User: The target is the LytTR-type domain of RcoM, a CO-responsive transcriptional regulator from Rhodospirillum rubrum.

Target sequence: VPLGLGETTEFVDTAGVIYLEADGHYSRVHTAFGHSFCPLALAELERRLDPDQFLRVHRSYIVALAHVRAFRKRESGGLLVMDTGAGDLVPIGRAQVTRLRGLLAI

Starting minibinder, 66 residues: QVNIEAYFGIFELLYENASEKEKEIVRRYANAFEDYYRREGGRASDEELRRAFLRYLRELERALAQ

Modelled complex:
């Protein structure tokens, strides 16, 4: 289980992170073992996480691309099937794809 | 692996959501990634494919910002 002790990803083993989800002012970090609290918002996490491993796909989600199991196209966007035990679904939509474009300008 | 379908899907969604002025730019980079995959996909590791996808995506974003 990742350590949820720090204010930065420096204190969390990001190799096990499957995806991150916005949770109010904070973030929820999902791994194969469940989820844990992270005191950083997604915008800050996006700045700190390795851009060669993580992609912001939605205003509320960052995914680890190595842990995307599948893609399902939908009428108004898509769903990523994550490599969690339950096969969690992370949306990527029309508006979110536009945000991806803006966010990748880093 | 299924990750490659996600990469192509992301480019497809970018194309579908792009303005008419931007669609040709998006198509160019989507095609460049597809050409890369045709050349290298049988040999490339999953890590190499991921890094290439992100490289083309970043170059696309730079092109769209101009």
């Amino acid at each position: 289980v990742p350590l949820g002790l720090g204010e930065t990803t420096e204190f969390v083993d990001t190799a096990g992170v499957i995806y991150l989800e916005a949770d109010g002012h904070y973030s929820r970090v999902h791994t194969a073992f469940g989820h844990s609290f992270c005191p950083l918002a997604l915008a800050e996490l996006e700045r700190r996480l390795d851009p060669d491993q993580f992609l912001r796909v939605h205003r509320s989600y960052i995914v680890a691309l190595a842990h995307v199991r599948a893609f399902r196209k939908r009428e108004s966007g898509g769903l990523l099937v994550m490599d969690t035990g339950a096969g969690d679904l992370v949306p990527i939509g029309r508006a979110q794809v536009t945000r991806l474009r803006g966010l990748l300008a880093i | 692996q299924v990750n490659i379908e996600a990469y192509f899907g992301i480019f497809e969604l970018l194309y579908e959501n792009a303005s008419e002025k931007e669609k040709e730019i998006v198509r160019r980079y989507a095609n460049a990634f597809e050409d890369y995959y045709r050349r290298e996909g049988g040999r490339a590791s999953d890590e190499e494919l991921r890094r290439a996808f992100l490289r083309y995506l970043r170059e696309l974003e730079r092109a769209l910002a101009q």

How does this design sit on the target?

Expert: Mainly through its first and third helices. On helix 1, Ile10, Leu13 and Leu14 cover a patch around target Phe71, Ile92 and Val97. On helix 3, Phe53, Leu54 and Leu57 lie over target Leu55 and Leu65, while Arg51 and Arg58 form salt bridges with target Asp52. These structures, and every gain, loss or lack of change, are computed rather than measured.

User: Taking that as the working design, what does Asn3Tyr + Arg58Asn do?

Expert: Asn3, in the opening loop, grazes target Leu65, Ala66, Val68 and Arg69, and Arg58 pairs with target Asp52. Predicted binding is weaker. No reliable pose emerges, so neither replacement can be singled out.

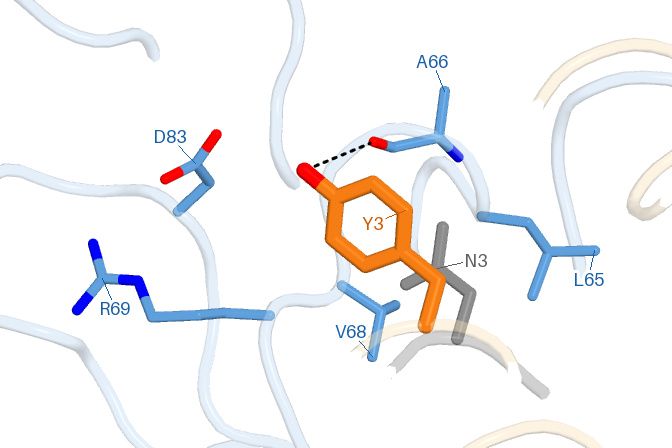
Asn3Tyr near target Leu65, Ala66, Val68 and Arg69, with the old side chain gray, the new one orange and target residues blue. Dashes in these pictures mark polar contacts in a single prediction; a bond that most other predictions lack is treated as absent in the text.

User: And Asn3Lys + Leu64Gln?

Expert: Like Asn3, Leu64 is peripheral, only brushing target Arg101 from helix 3. The pair is predicted to be tolerated, with no gain. The variant's placement is uncertain, and the working design stays as it is.

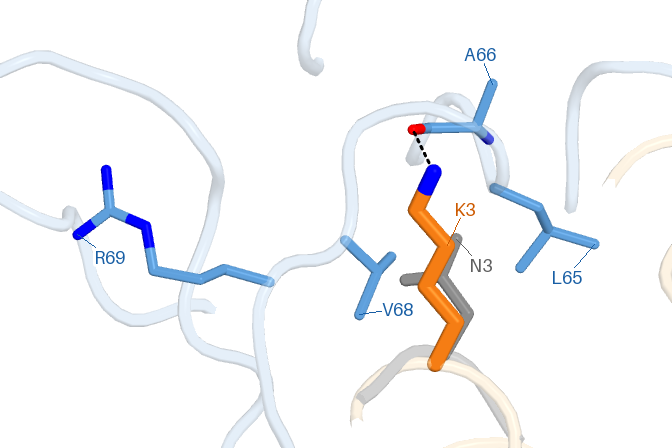
Asn3Lys beside target Leu65, Ala66, Val68 and Arg69.

User: What about Leu13Pro + Arg58Tyr?

Expert: Leu13 rests against target Phe71, Gly77 and Ile92, while Arg58 bridges to target Asp52. This variant is computed to be unfavorable. Its contacts are unresolved; proline may distort helix 1, and tyrosine cannot keep the salt bridge.

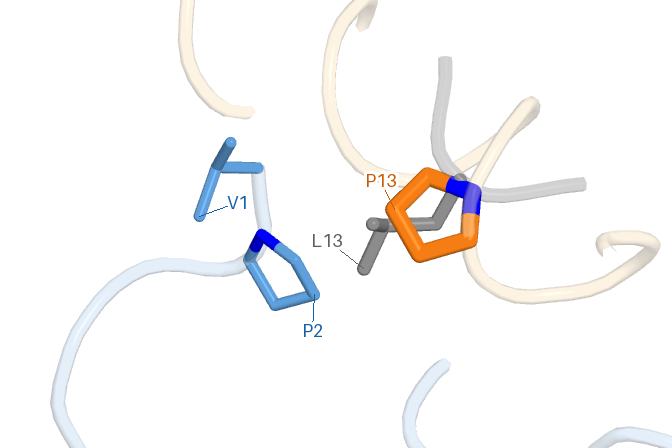
Leu13Pro, with the old binder overlaid on the new pose, and target Val1 and Pro2.

User: How does Arg51His + Leu54Phe fare?

Expert: Both original residues meet target Asp52, Arg51 through a salt bridge, and Leu54 also touches target Leu65. Predicted binding is about the same. Phenylalanine preserves the hydrophobic character, but the pose is too uncertain to show how it fits.

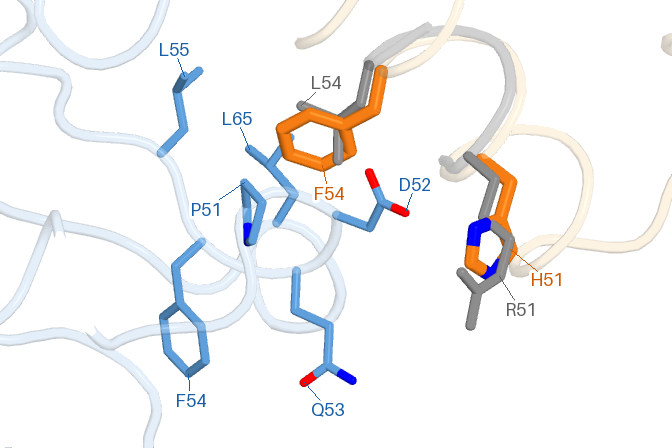
Arg51His + Leu54Phe near target Asp52, Leu55 and Leu65.

User: What happens with Glu16Asp?

Expert: Glu16, in the loop after helix 1, forms a salt bridge with target Lys73. The modelled interface holds steady. Aspartate makes the same bridge, suggesting that either acid can reach.

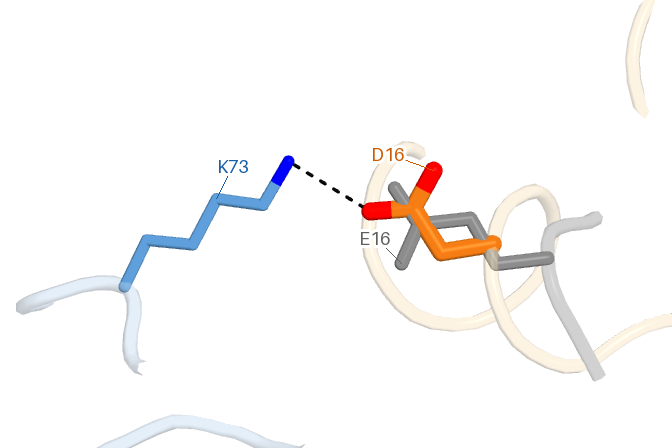
Glu16Asp beside target Lys73.

User: And Leu14Met + Asn17Gln?

Expert: Leu14 touches target Val97, and the loop residue Asn17 leans on target Arg94. The combination is computed to be neutral. Met14 keeps its partner, while Gln17 contacts both and hydrogen-bonds to the backbone of target Arg94. Losses elsewhere, including the binder's Arg58 salt bridge, may offset this. The starting sequence remains the working design.

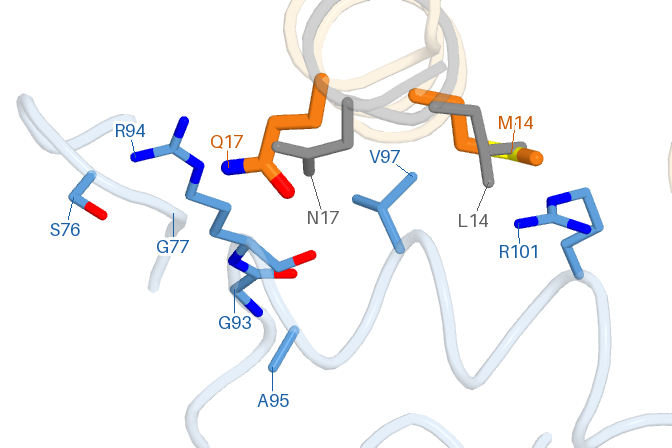
Leu14Met + Asn17Gln near target Gly93, Arg94 and Val97.

User: What does Ala6Val + Leu13Ala do?

Expert: Ala6, on helix 1, scarcely reaches target Val68, Phe71 and Leu80, while Leu13 lies against target Phe71, Gly77 and Ile92. Predicted binding is much stronger, and this becomes the working design. Val6 nestles against target Val68 and Ala70, Ala13 retains target Gly77 and Ile92, and binder Asn17 gains a hydrogen bond to the backbone of target Gly93. Redistributing bulk along the helix plausibly seats it better.

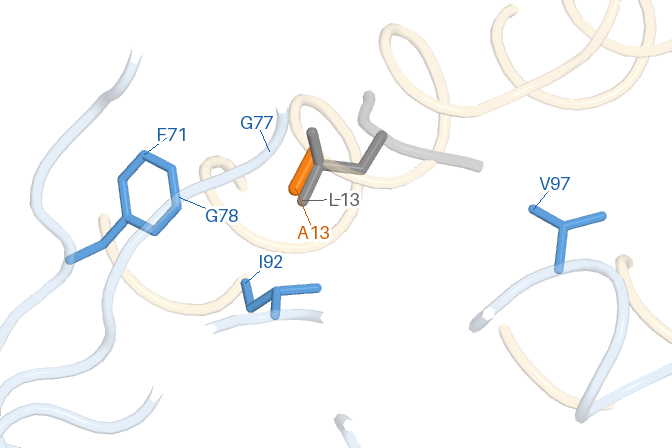
Leu13Ala among target Phe71, Gly77 and Ile92.

User: What if Ala13Leu restores the leucine, keeping Val6?

Expert: Ala13 sits against target Gly77 and Ile92. The modelled interface probably deteriorates, so alanine stays. Leucine touches the same residues, but the binder shifts and its Asn17 hydrogen bond disappears. This tentatively suggests that a small side chain here contributes to the earlier gain.

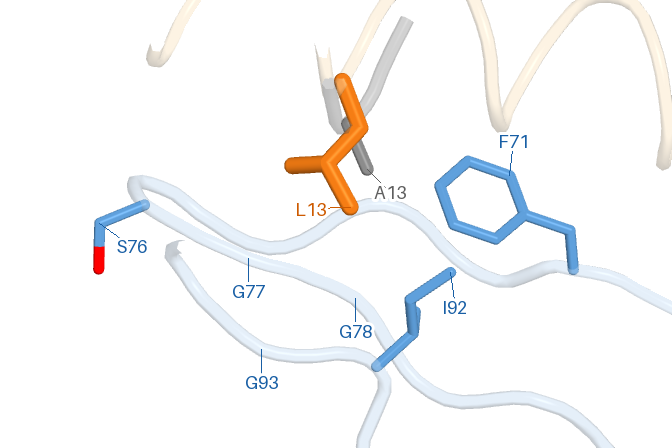
Ala13Leu near target Gly77, Ile92 and Gly93.

User: How about Gly9Trp?

Expert: Gly9, on helix 1, makes only glancing contact with target Phe71. The replacement is predicted to be severely damaging. No dependable pose results; perhaps the helix passes too close to the target to accommodate a large ring.

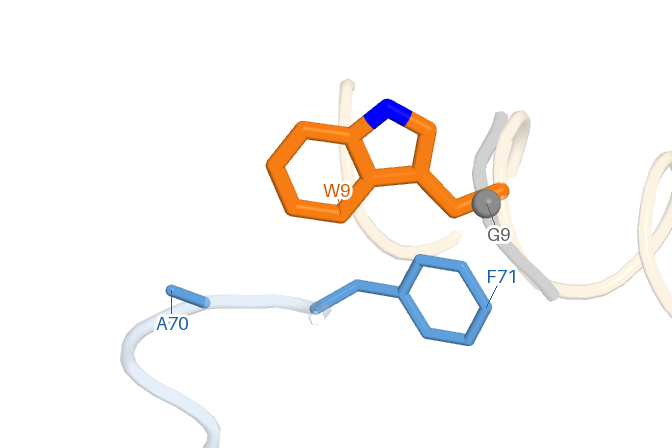
Gly9Trp beside target Ala70 and Phe71.

User: And Leu54Trp?

Expert: Leu54 contacts target Asp52 and Leu65. Predicted binding is far weaker. Tryptophan reaches target Pro51, Leu55 and Ile106 and hydrogen-bonds to target Asp52, but leaves target Leu65, and the binder's Arg58 salt bridge breaks. Since the phenylalanine variant is tolerated, the larger ring may exceed the available room.

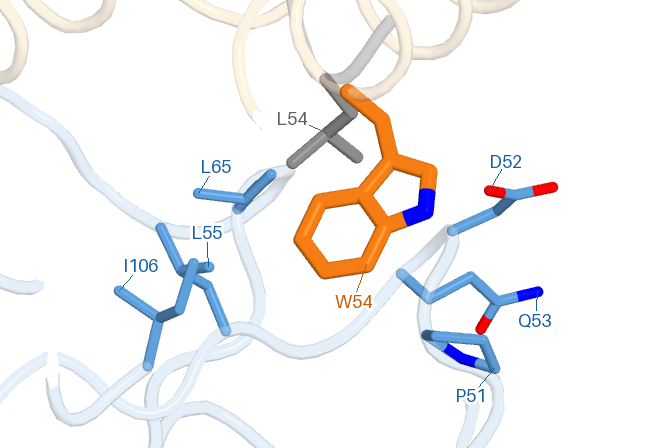
Leu54Trp among target Pro51, Asp52, Leu55, Leu65 and Ile106.

User: What comes of Asn17Asp?

Expert: Asn17 hydrogen-bonds to the backbone of target Gly93 and touches target Arg94. The replacement is predicted to be tolerated, without benefit, and is not kept. Aspartate bonds to the backbone of target Arg94 instead, apparently trading one polar contact for another.

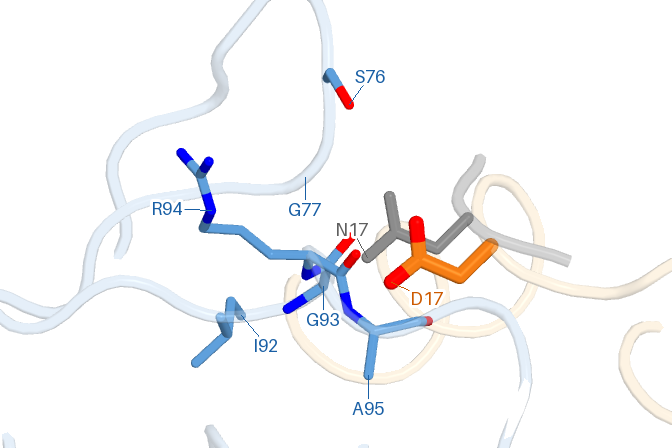
Asn17Asp beside target Gly93 and Arg94.

User: What about Glu12Gly + Arg50Ile?

Expert: Glu12, on helix 1, pairs with target Lys73. Arg50, on helix 3, touches target Leu65 and hydrogen-bonds to the backbone of target Asp52. Together the replacements are predicted to stabilize the complex, and both join the working design. Gly12 has no lasting contact, while Ile50 covers target Leu65 and Ala66. Hydrophobic packing may outweigh the lost polar contacts, though neither replacement is tested alone.

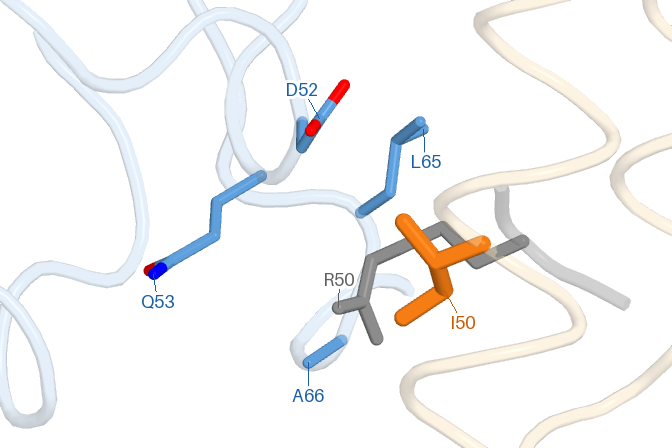
Arg50Ile near target Asp52, Leu65 and Ala66.

User: And Val26Ser?

Expert: Val26, on helix 2, has no persistent contact with the target. The modelled interface improves, so Ser26 is carried forward. Serine has no steady partner either, so its own contacts don't explain the gain. The effect may be indirect: binder Leu14 now meets target Ile92, and binder Glu16 engages target Ser76 and Gly77.

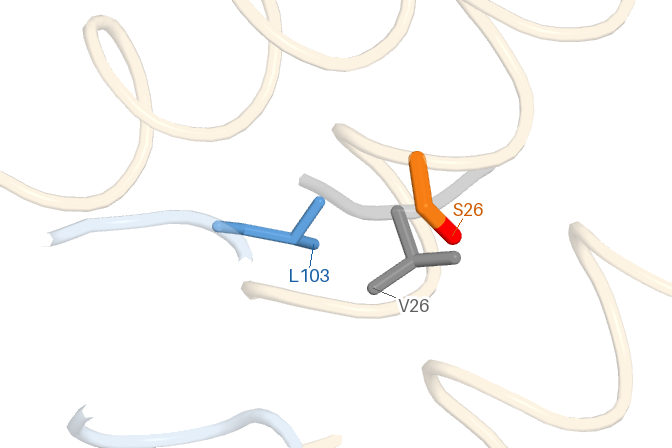
Val26Ser shown with target Leu103.

User: How does Tyr15Gly + Glu61Ile fare?

Expert: Tyr15, on helix 1, has no regular target partner, and Glu61, on helix 3, now rests on target Leu103. The pair is computed to be unfavorable. Ile61 reaches target Leu100, Arg101 and Leu104, but the binder moves, taking its Ala13 and Leu14 off target Ile92. Glycine might loosen helix 1, or isoleucine might favor the altered placement.

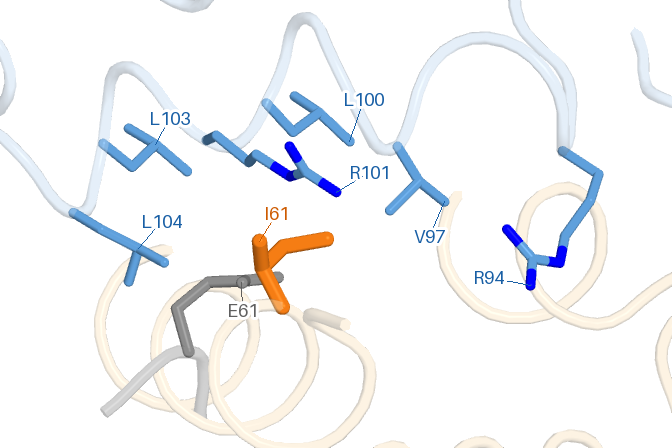
Glu61Ile among target Leu100, Arg101, Leu103 and Leu104.

User: What does Glu47Arg do?

Expert: Glu47, on helix 3, makes no sustained target contact. The replacement is predicted to destabilize the complex greatly. Arginine forms a salt bridge with target Asp50, but the pose changes and binder Ile10 and Ala13 lose target Ile92. The new charge pair seems to come at the expense of helix 1 packing.

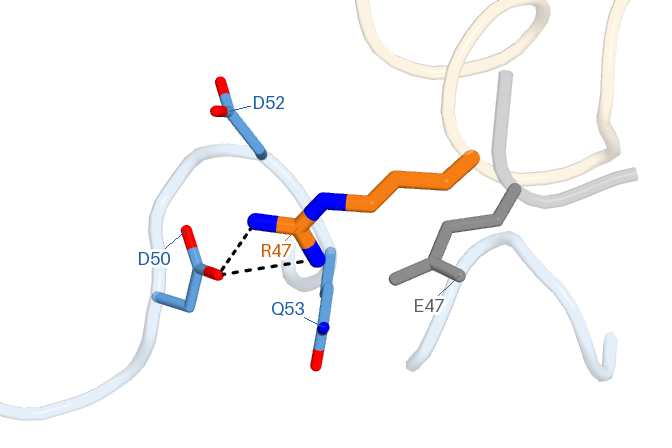
Glu47Arg near target Asp50, Asp52 and Gln53.

User: And Asn17Ala?

Expert: In the current working design, Asn17 no longer holds a steady target contact. With alanine, predicted binding is weaker. Ala17 touches target Val97, while the binder slides and its Ile10, Ala13 and Leu14 all leave target Ile92. Given the tolerated glutamine and aspartate variants, a polar residue may help position this loop.

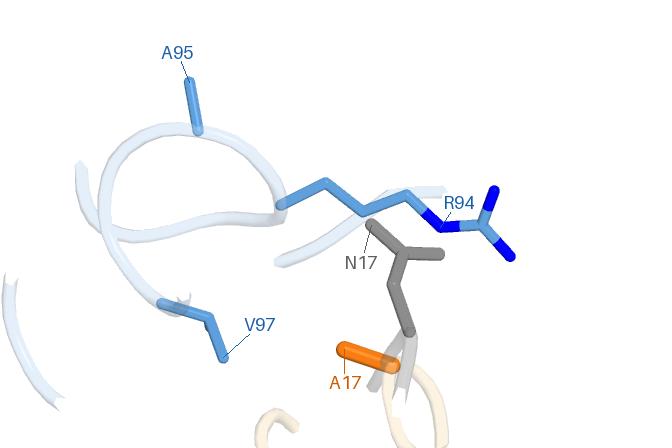
Asn17Ala beside target Arg94, Ala95 and Val97.

User: What happens with Glu5Tyr + Asn17Trp?

Expert: Glu5, on helix 1, just skims target Phe71, and Asn17 lacks a fixed partner. The modelled interface deteriorates sharply. Either aromatic ring might disturb the fit, but without a trustworthy pose the cause stays open.

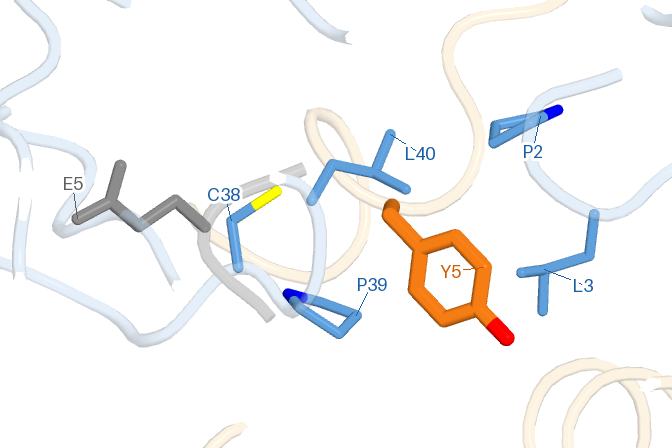
Glu5Tyr, with the old binder superimposed on the new pose, and target Pro2, Leu3, Cys38, Pro39 and Leu40.

User: How about Arg55Asn + Leu57Trp?

Expert: On helix 3, Arg55 pairs with target Asp52, and Leu57 lies against target Leu55. This variant is computed to be highly unfavorable. Its placement is unresolved; the lost charge, crowding by tryptophan, or both could be responsible.

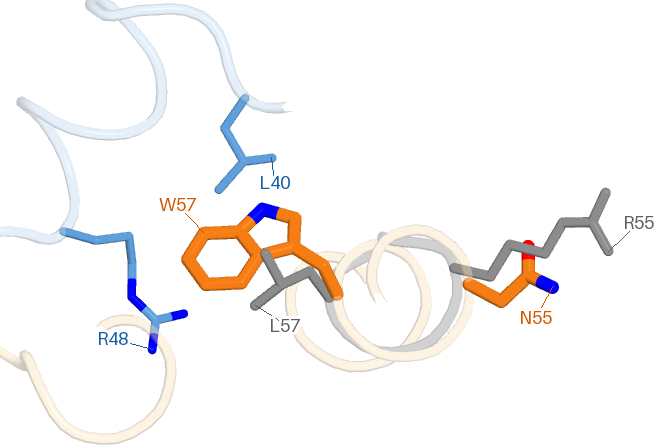
Arg55Asn + Leu57Trp, with the old binder overlaid on the new pose, and target Leu40 and Arg48.

User: Which design comes out best overall?

Expert: The one carrying Ala6Val + Glu12Gly + Leu13Ala + Val26Ser + Arg50Ile. Its predicted binding is much stronger than the starting design's, and its interface is modelled with confidence.

Final sequence: QVNIEVYFGIFGALYENASEKEKEISRRYANAFEDYYRREGGRASDEELIRAFLRYLRELERALAQ

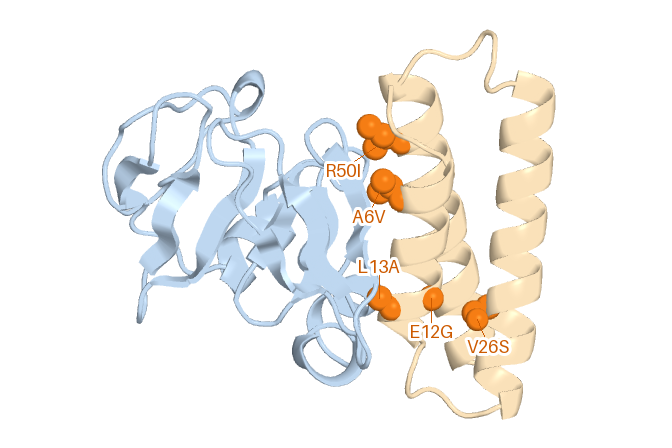
The whole final complex, with the target pale blue, the binder pale orange and side chains that differ from the start as orange spheres.

User: So what does this target want from a binder?

Expert: The predictions favor two helices presenting small to medium hydrophobic side chains. On helix 1, Val6 meets target Val68 and Ala70, while Ile10, Ala13 and Leu14 gather around target Ile92. Binder position 13 seems best kept small, its backbone hydrogen-bonding to that of target Arg94. Polar residues suit the following loop, where Glu16 bonds to target Ser76 and Gly77, and binder position 17 accepts asparagine, glutamine or aspartate.

On helix 3, the favored arrangement puts Ile50, Phe53, Leu54 and Leu57 over the patch formed by target Leu55, Leu65 and Ala66, with the binder's positively charged Arg51, Arg55 and Arg58 around target Asp52. Serine is also preferred to valine at binder position 26, for unclear reasons.

The predictions argue against tryptophan at binder positions 9 and 54, arginine at 47 and alanine at 17. Proline at 13 and tryptophan at 17 or 57 are suspect too, though seen only in paired replacements. Extra contacts are not enough: variants that gain them while moving helix 1 off target Ile92 consistently have weaker predicted binding.